The target is rubrerythrin from Anaerocolumna.

Target sequence: MDFQQSRTYVNLQDAFEGELISGGKYQIYGIRAREEGYIQIGNVYDIISHWELQHAIIWLRLLNGGTLPTTLENLVSSAQSESVDGNTTYREYARVAREEGFDAIAALFDGVANIELNHDLIFQDFAEDIVNNEVFCKPNEVLWICINCGNIMGGLCAPEICPICGFPQGYYQLYDTMF

Starting binder sequence: SARARYLAGLSPAKLRRRAQRLRYAEEGREAASGAIADLRRTSPPGSRLAQFIIEALRKIIDQLFRLANFR

All structures and binding effects here are model predictions, and experiments might show something different.

Trial 1. Change: R17I, L39F, I60L and R71S in the starting binder. Predicted verdict: strongly destabilizing for binding. Beforehand, binder R17 forms salt bridges with target D125 and E128, and binder R71 with target D129, while binder L39 rests on target A104 and binder I60 on target G111 and I115. The variant cannot be placed reliably, so its contacts are unknown. Removing positive charges from an acidic surface is a plausible cost, but the four effects cannot be separated. The starting design remains the running best.

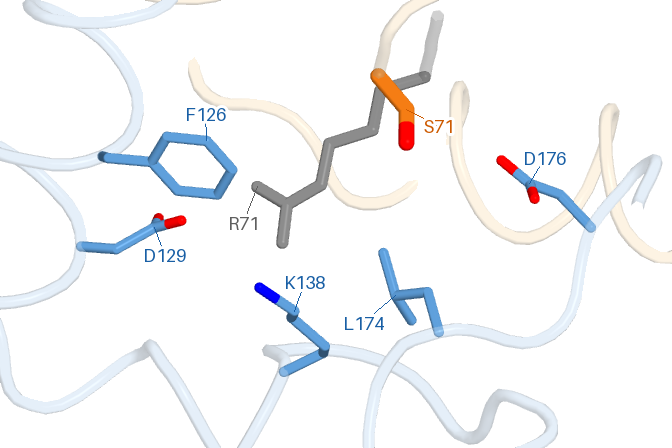
R71S, laid onto the starting pose near target F126, D129 and L174, with the old side chain gray, the new one orange and target residues blue. The close-ups each come from a single predicted structure, whose polar contacts are dashed; the text follows the consensus of the predictions, so the two can differ.

Trial 2. So, the A2P, A31I, A56G and R71P variant versus the running best: the variant is predicted to bind tighter. In binder helix 2, I31 reaches target A107 and D110, where alanine has no steady contact. The binder's terminal P71 touches target L174 and D176, giving up the salt bridge to D129 but also removing a positive charge near target K138. Binder P2 keeps target L143, and binder G56 stays peripheral. Added nonpolar contact and reduced repulsion may both help, though neither is isolated. All four substitutions carry forward.

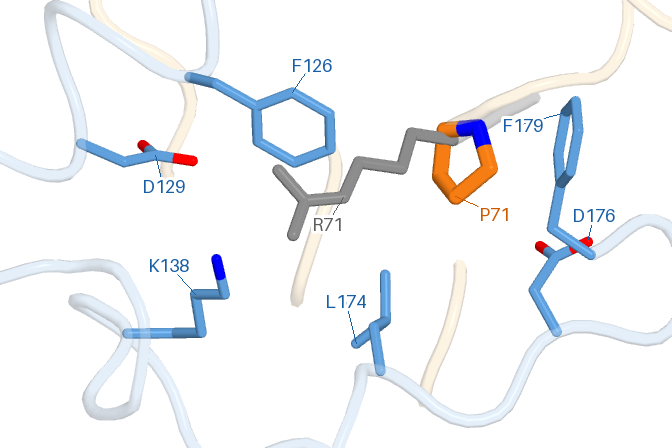
R71P with target D129, K138, L174 and D176.

Trial 3. The I53L variant is predicted to engage the target more strongly than the running best does. In binder helix 3, isoleucine touches target A104 and L108, whereas leucine keeps only A104. A hydrogen bond from binder E27 to target N114 also disappears. These contacts do not explain the gain, though leucine's greater preference for helices could contribute. I53L carries forward.

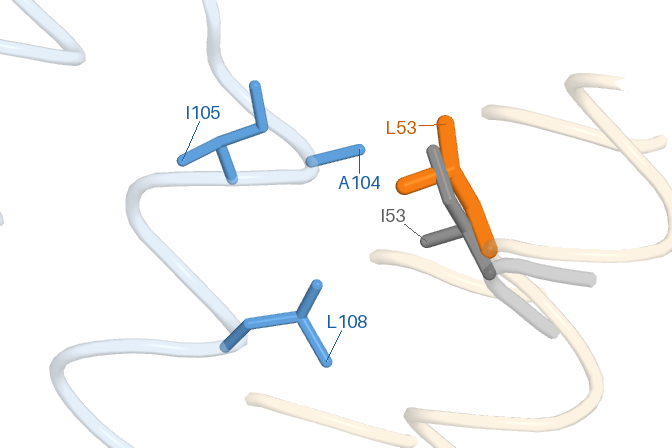
I53L with target A104, I105 and L108.

Trial 4. The computed binding call for R17S is a large loss. From binder helix 2, arginine lies along target L121 and Q124 and pairs its charge with D125 and E128. Serine offers only a hydrogen bond to D125, and binder S11 and K14 lose their contacts with target E128. The site seems to need length, positive charge or both. R17 stays.

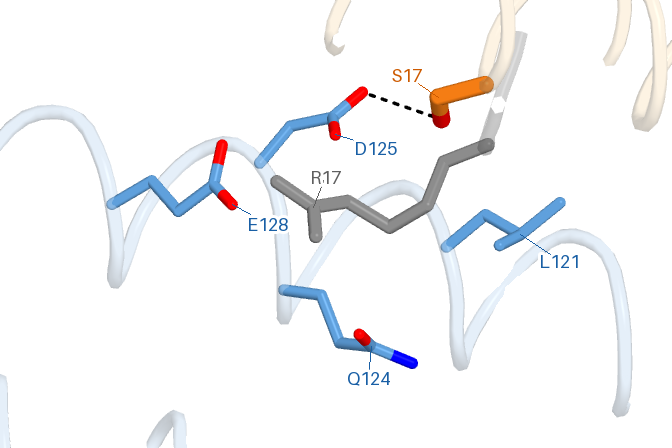
R17S with target L121, Q124, D125 and E128.

Trial 5. What is modeled here is R21S, and it appears to impair binding severely. Binder R21, a helical turn beyond R17, lies across target N118, L121 and I122. Serine hydrogen-bonds to N118 but leaves the two nonpolar residues, and binder F70 loses target F126. Since R21 has no salt bridge, its value probably lies in the surface its long side chain covers. R21 stays.

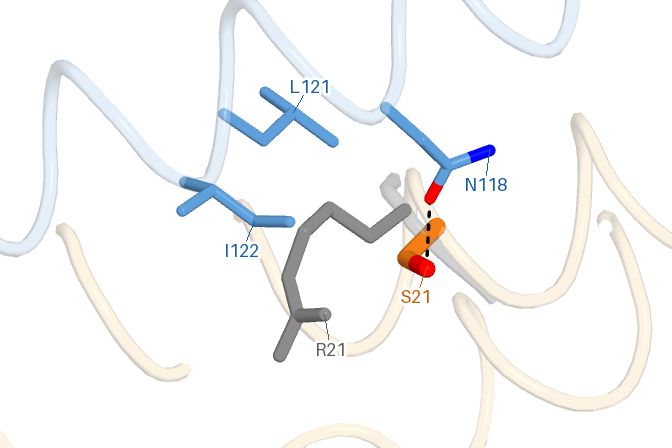
R21S with target N118, L121 and I122.

Trial 6. The predicted effect of E27Q, A35I, L39Y and F70W on binding is highly detrimental. In binder helix 2, Q27 gains a hydrogen bond to target N114, and I35 spreads over target D103, A104 and A107. Binder Y39 and W70 keep their predecessors' partners, while binder R21 loses a backbone hydrogen bond to target N118. The contacts do not readily explain so large a loss; the added bulk may fit poorly. None of the four is kept.

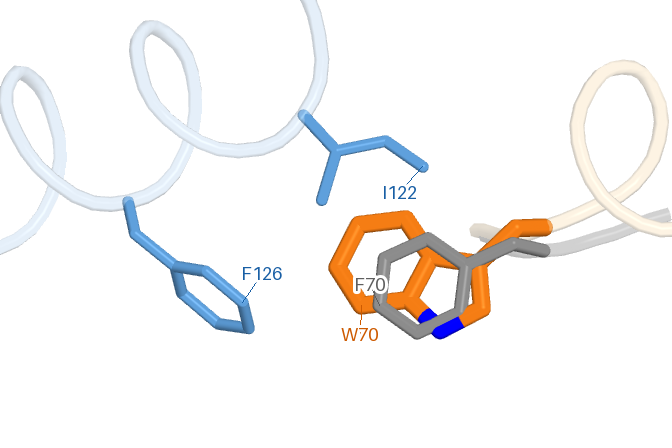
F70W with target I122 and F126.

Trial 7. Change: R17I alone. Predicted verdict: strongly destabilizing for binding. Isoleucine still touches target L121 but loses Q124 and the salt bridges to D125 and E128. Binder K14 picks up a salt bridge to target D125, evidently without making up the difference. With both a small polar and a branched nonpolar replacement faring badly, arginine's combination of reach and charge looks important. R17 stays.

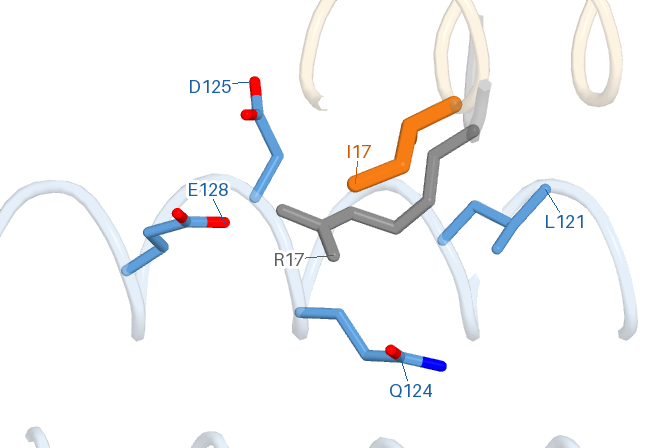
R17I with target L121, Q124, D125 and E128.

Trial 8. So, the Q63E variant versus the running best: they are predicted to bind about the same. In binder helix 3, either side chain leans on target I115. The two are similar in size and shape, which may be all this contact requires. The running best is unchanged.

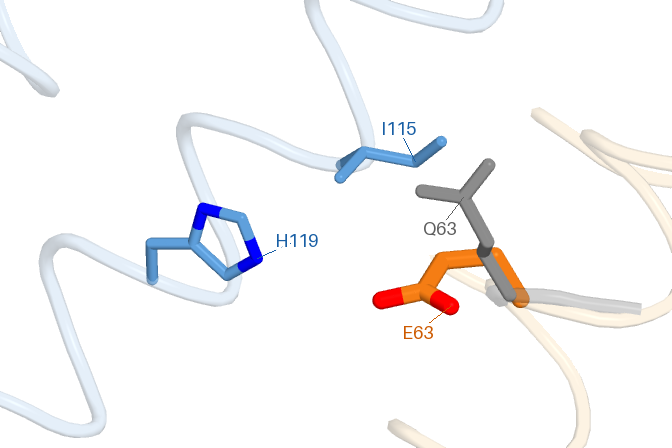
Q63E with target I115 and H119.

Trial 9. The R66K variant is expected to engage the target about as strongly as the running best does. Neither residue at this helix 3 position makes lasting contact with the target, and the positive charge is preserved, which fits a neutral result. The substitution is not adopted here.

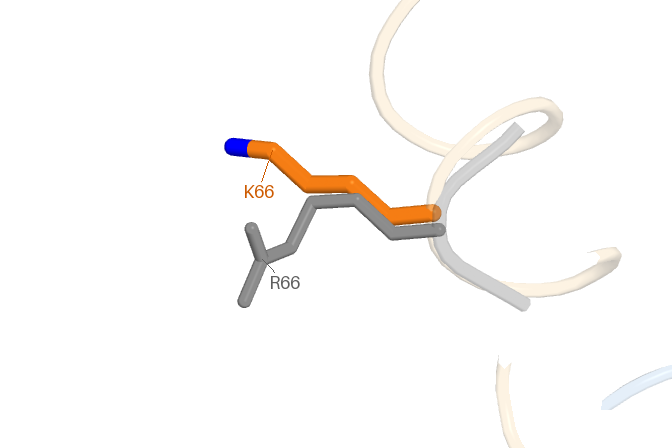
R66K, with no target residue near enough to be drawn.

Trial 10. The computed binding call for I60L is a loss. From binder helix 3, I60 sits against target L108, G111 and I115. Leucine keeps these and adds V112, so touching more residues does not ensure a better fit. Isoleucine's branching may better match the shallow surface over the target's glycine. I60 stays.

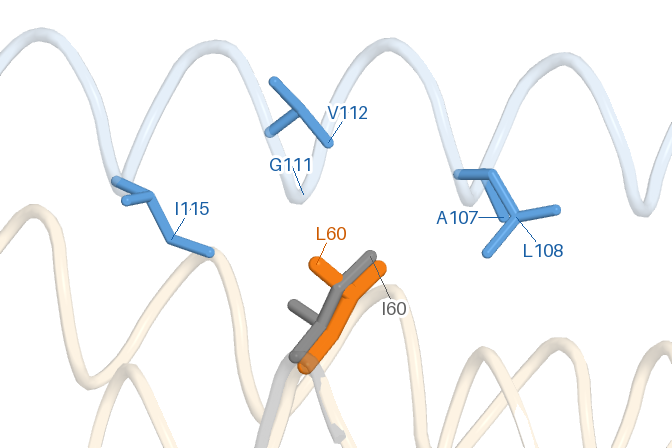
I60L with target L108, G111, V112 and I115.

Trial 11. What is modeled here is A25S, Q63E, R66K and F70R, and the set appears to enhance binding. In the binder's terminal loop, R70 keeps target I122 but lets go of F126. Binder S25 only grazes target N118, as alanine does, and binder positions 63 and 66 see no change in contacts. Binder R21 loses its backbone hydrogen bond to target N118. No new contact explains the gain. Q63E and R66K are each neutral alone, which points toward A25S, F70R or a combined effect. All four carry forward.

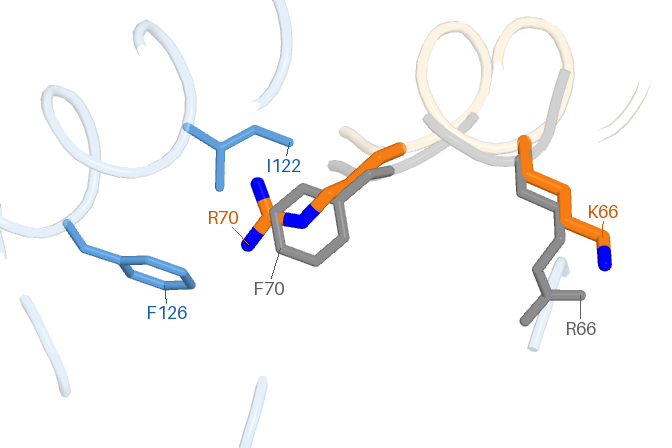
F70R and R66K, with target I122 and F126.

Trial 12. The predicted effect of S11N, R21V, G56Q and P71N on binding is highly detrimental. Binder V21 reaches target L121 but no longer N118 or I122, and binder N71 loses proline's hold on target L174 and D176. Binder N11 preserves the hydrogen bond to target E128, and Q56 remains at the margin. New salt bridges from binder K14 to target D125 and E128 do not rescue the variant. Shortening position 21 is a likely contributor, given R21S, but is not isolated here. The set is dropped.

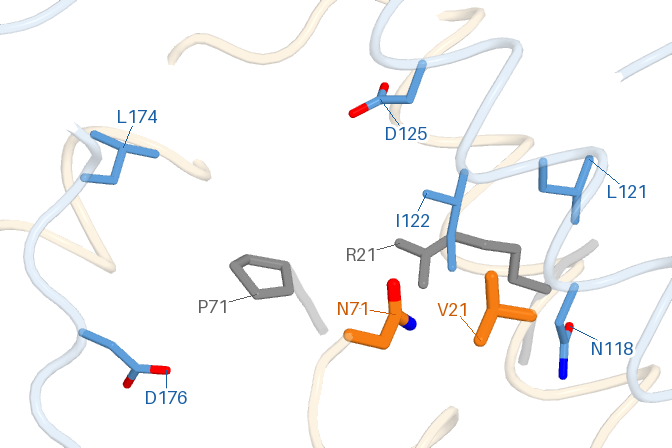
R21V and P71N with target N118, L121, I122, L174 and D176.

Trial 13. Change: R58Q. Predicted verdict: roughly neutral for binding. This position in binder helix 3 has no persistent target partner before or after, which probably explains why this arginine is dispensable where R17 and R21 are not. The running best is unchanged.

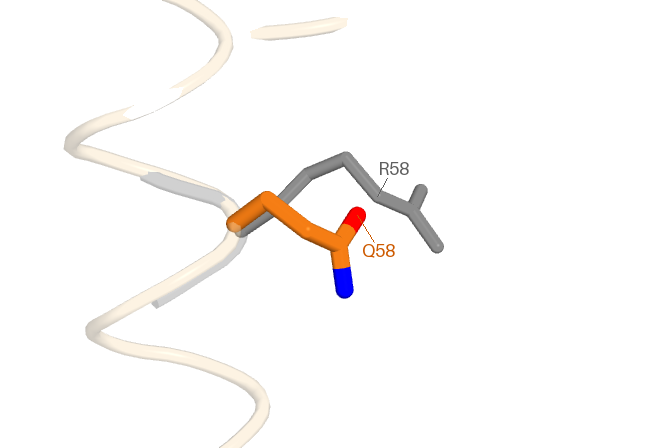
R58Q, with no target residue close enough to show.

Trial 14. So, the G9N, R21Q, E27K and L57Y variant versus the running best: the variant is predicted to bind far more weakly. Its placement is too uncertain to read new contacts. In the running best, binder G9 and E27 only skim the target, whereas binder R21 covers target N118, L121 and I122, and binder L57 fits against target A107 and L108. Disturbing those last two positions seems the likelier cause. Nothing is kept.

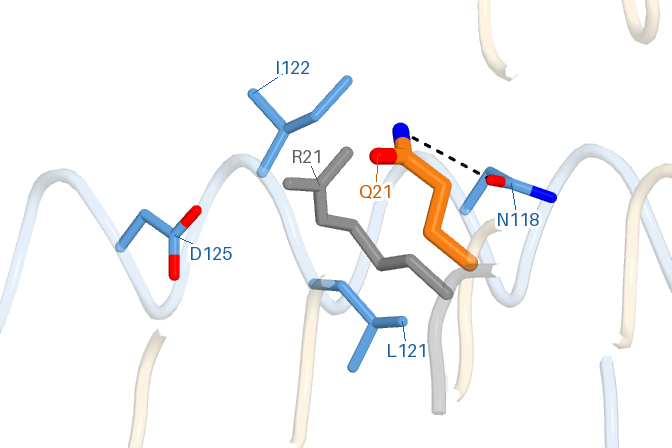
R21Q with target N118, L121, I122 and D125.

Trial 15. The R17H, E27F, N69Y and R70N variant is predicted to engage the target much less strongly than the running best does. Binder H17 touches target L121 and hydrogen-bonds to D125, but this shorter, mostly uncharged side chain forms no salt bridges. Binder N70 loses target I122, and the new aromatics at 27 and 69 hardly reach the target. In binder helix 1, Y6 trades target K138 and V142 for D176. The loss agrees with the other replacements of R17, though the blame may be shared. The running best stands.

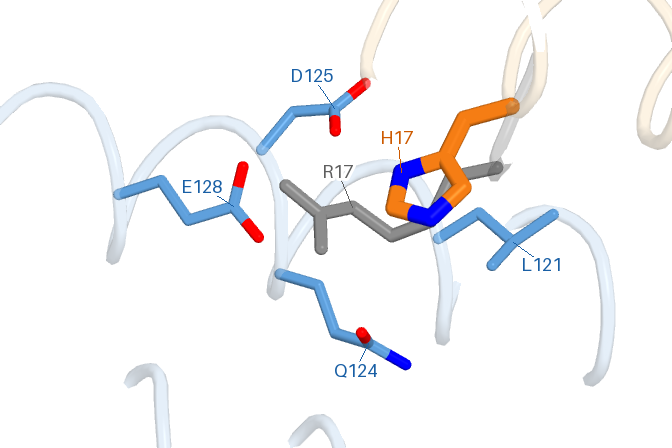
R17H with target L121, Q124, D125 and E128.

Trial 16. The computed binding call for P2R, G9Q, G56Y and N69E is a large loss. Binder R2 keeps target L143 and adds Y175 and T177, binder Q9 settles against target N140, and binder E69 against target M178. Binder Y56 still only brushes target L108. Meanwhile, binder R5 loses its backbone hydrogen bond to target N140, and binder K14 approaches the like charge of target K138. These shifts may outweigh the added contacts, but the cause is unresolved. The set is dropped.

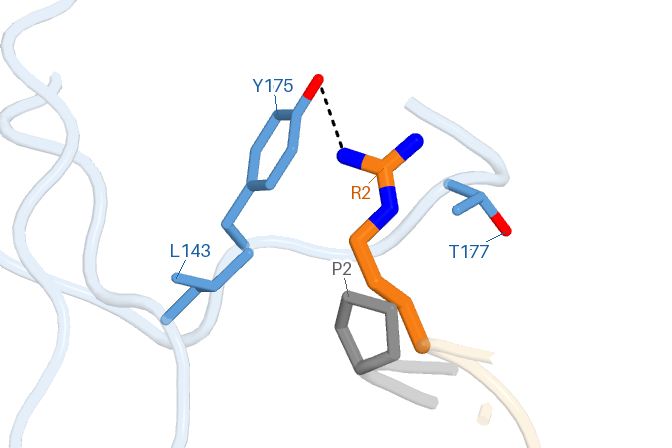
P2R with target L143, Y175 and T177.

Trial 17. What is modeled here is S25P, I60W, E63D and R70W, and the set appears to impair binding severely. No dependable bound arrangement emerges. Proline could distort binder helix 2, and tryptophan may be too large for the place binder I60 occupies against target L108, G111 and I115. The fate of the contacts from binder E63 to target I115 and binder R70 to target I122 is unknown. Nothing carries forward.

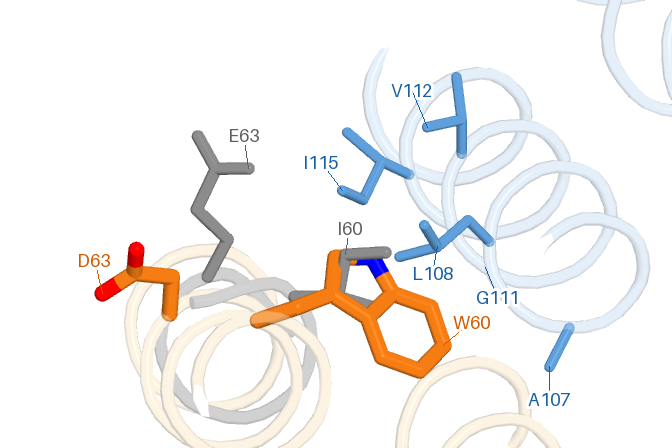
I60W and E63D with target L108, G111, V112 and I115.

Trial 18. The predicted effect of R17Y, R21T, Y24K and E63Q on binding is highly detrimental. The variant has no trustworthy position on the target. In the running best, binder R17, R21 and Y24 line one face of helix 2 and all meet target L121, with Y24 also touching target L117. Replacing them together probably dismantles that face. E63Q reverses a substitution that is neutral alone, making it a less likely cause. The running best stands.

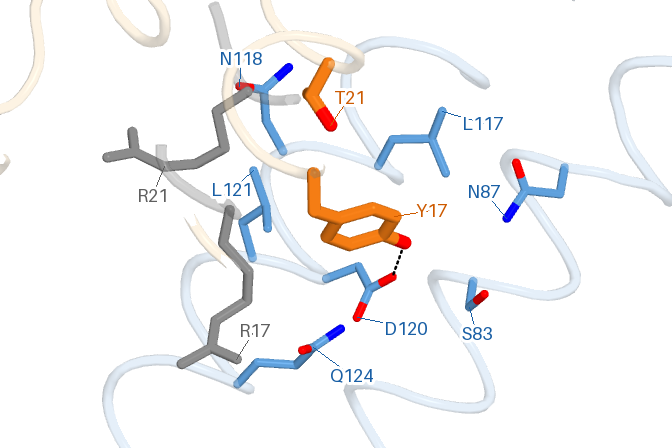
R17Y and R21T with target L117, N118, L121 and Q124.

The overall best is the design from trial 11, predicted to bind far better than the start. It carries A2P, A25S, A31I, I53L, A56G, Q63E, R66K, F70R and R71P.

Final binder sequence: SPRARYLAGLSPAKLRRRAQRLRYSEEGREIASGAIADLRRTSPPGSRLAQFLIEGLRKIIDELFKLANRP

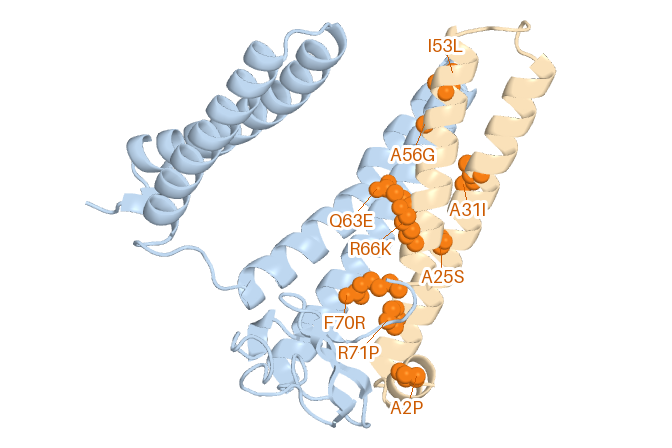
The whole final complex, with the target pale blue, the binder pale orange and side chains that differ from the start as orange spheres.

The predictions favor a binder that combines charge pairing with closely fitted nonpolar contact. The clearest needs are in binder helix 2: a long, positive side chain at 17 to reach target D125 and E128, and a long one at 21 to cover target N118, L121 and I122. Arginine is the best residue tried at both. Binder Y24 and I31 extend this face, binder K14 pairs with target D129, and binder R5 and Y6 hold the target's K138 to V142 stretch, though none of these is tested alone.

Along the target's A104 to I115 surface, the predictions favor medium aliphatic side chains, as at binder L53, L57, I60, L64 and L67. Shape matters, with leucine preferred at 53 and isoleucine at 60. Binder R70 and P71 belong to improved combinations, while positions 58, 63 and 66 tolerate the mild substitutions tried. The predictions argue against shortening R17 or R21 and, less certainly because the substitutions come in groups, against proline within helix 2 or bulky aromatics at 39, 57 and 60. Extra contacts alone are a poor guide, since several variants gain them and are still predicted to bind more weakly.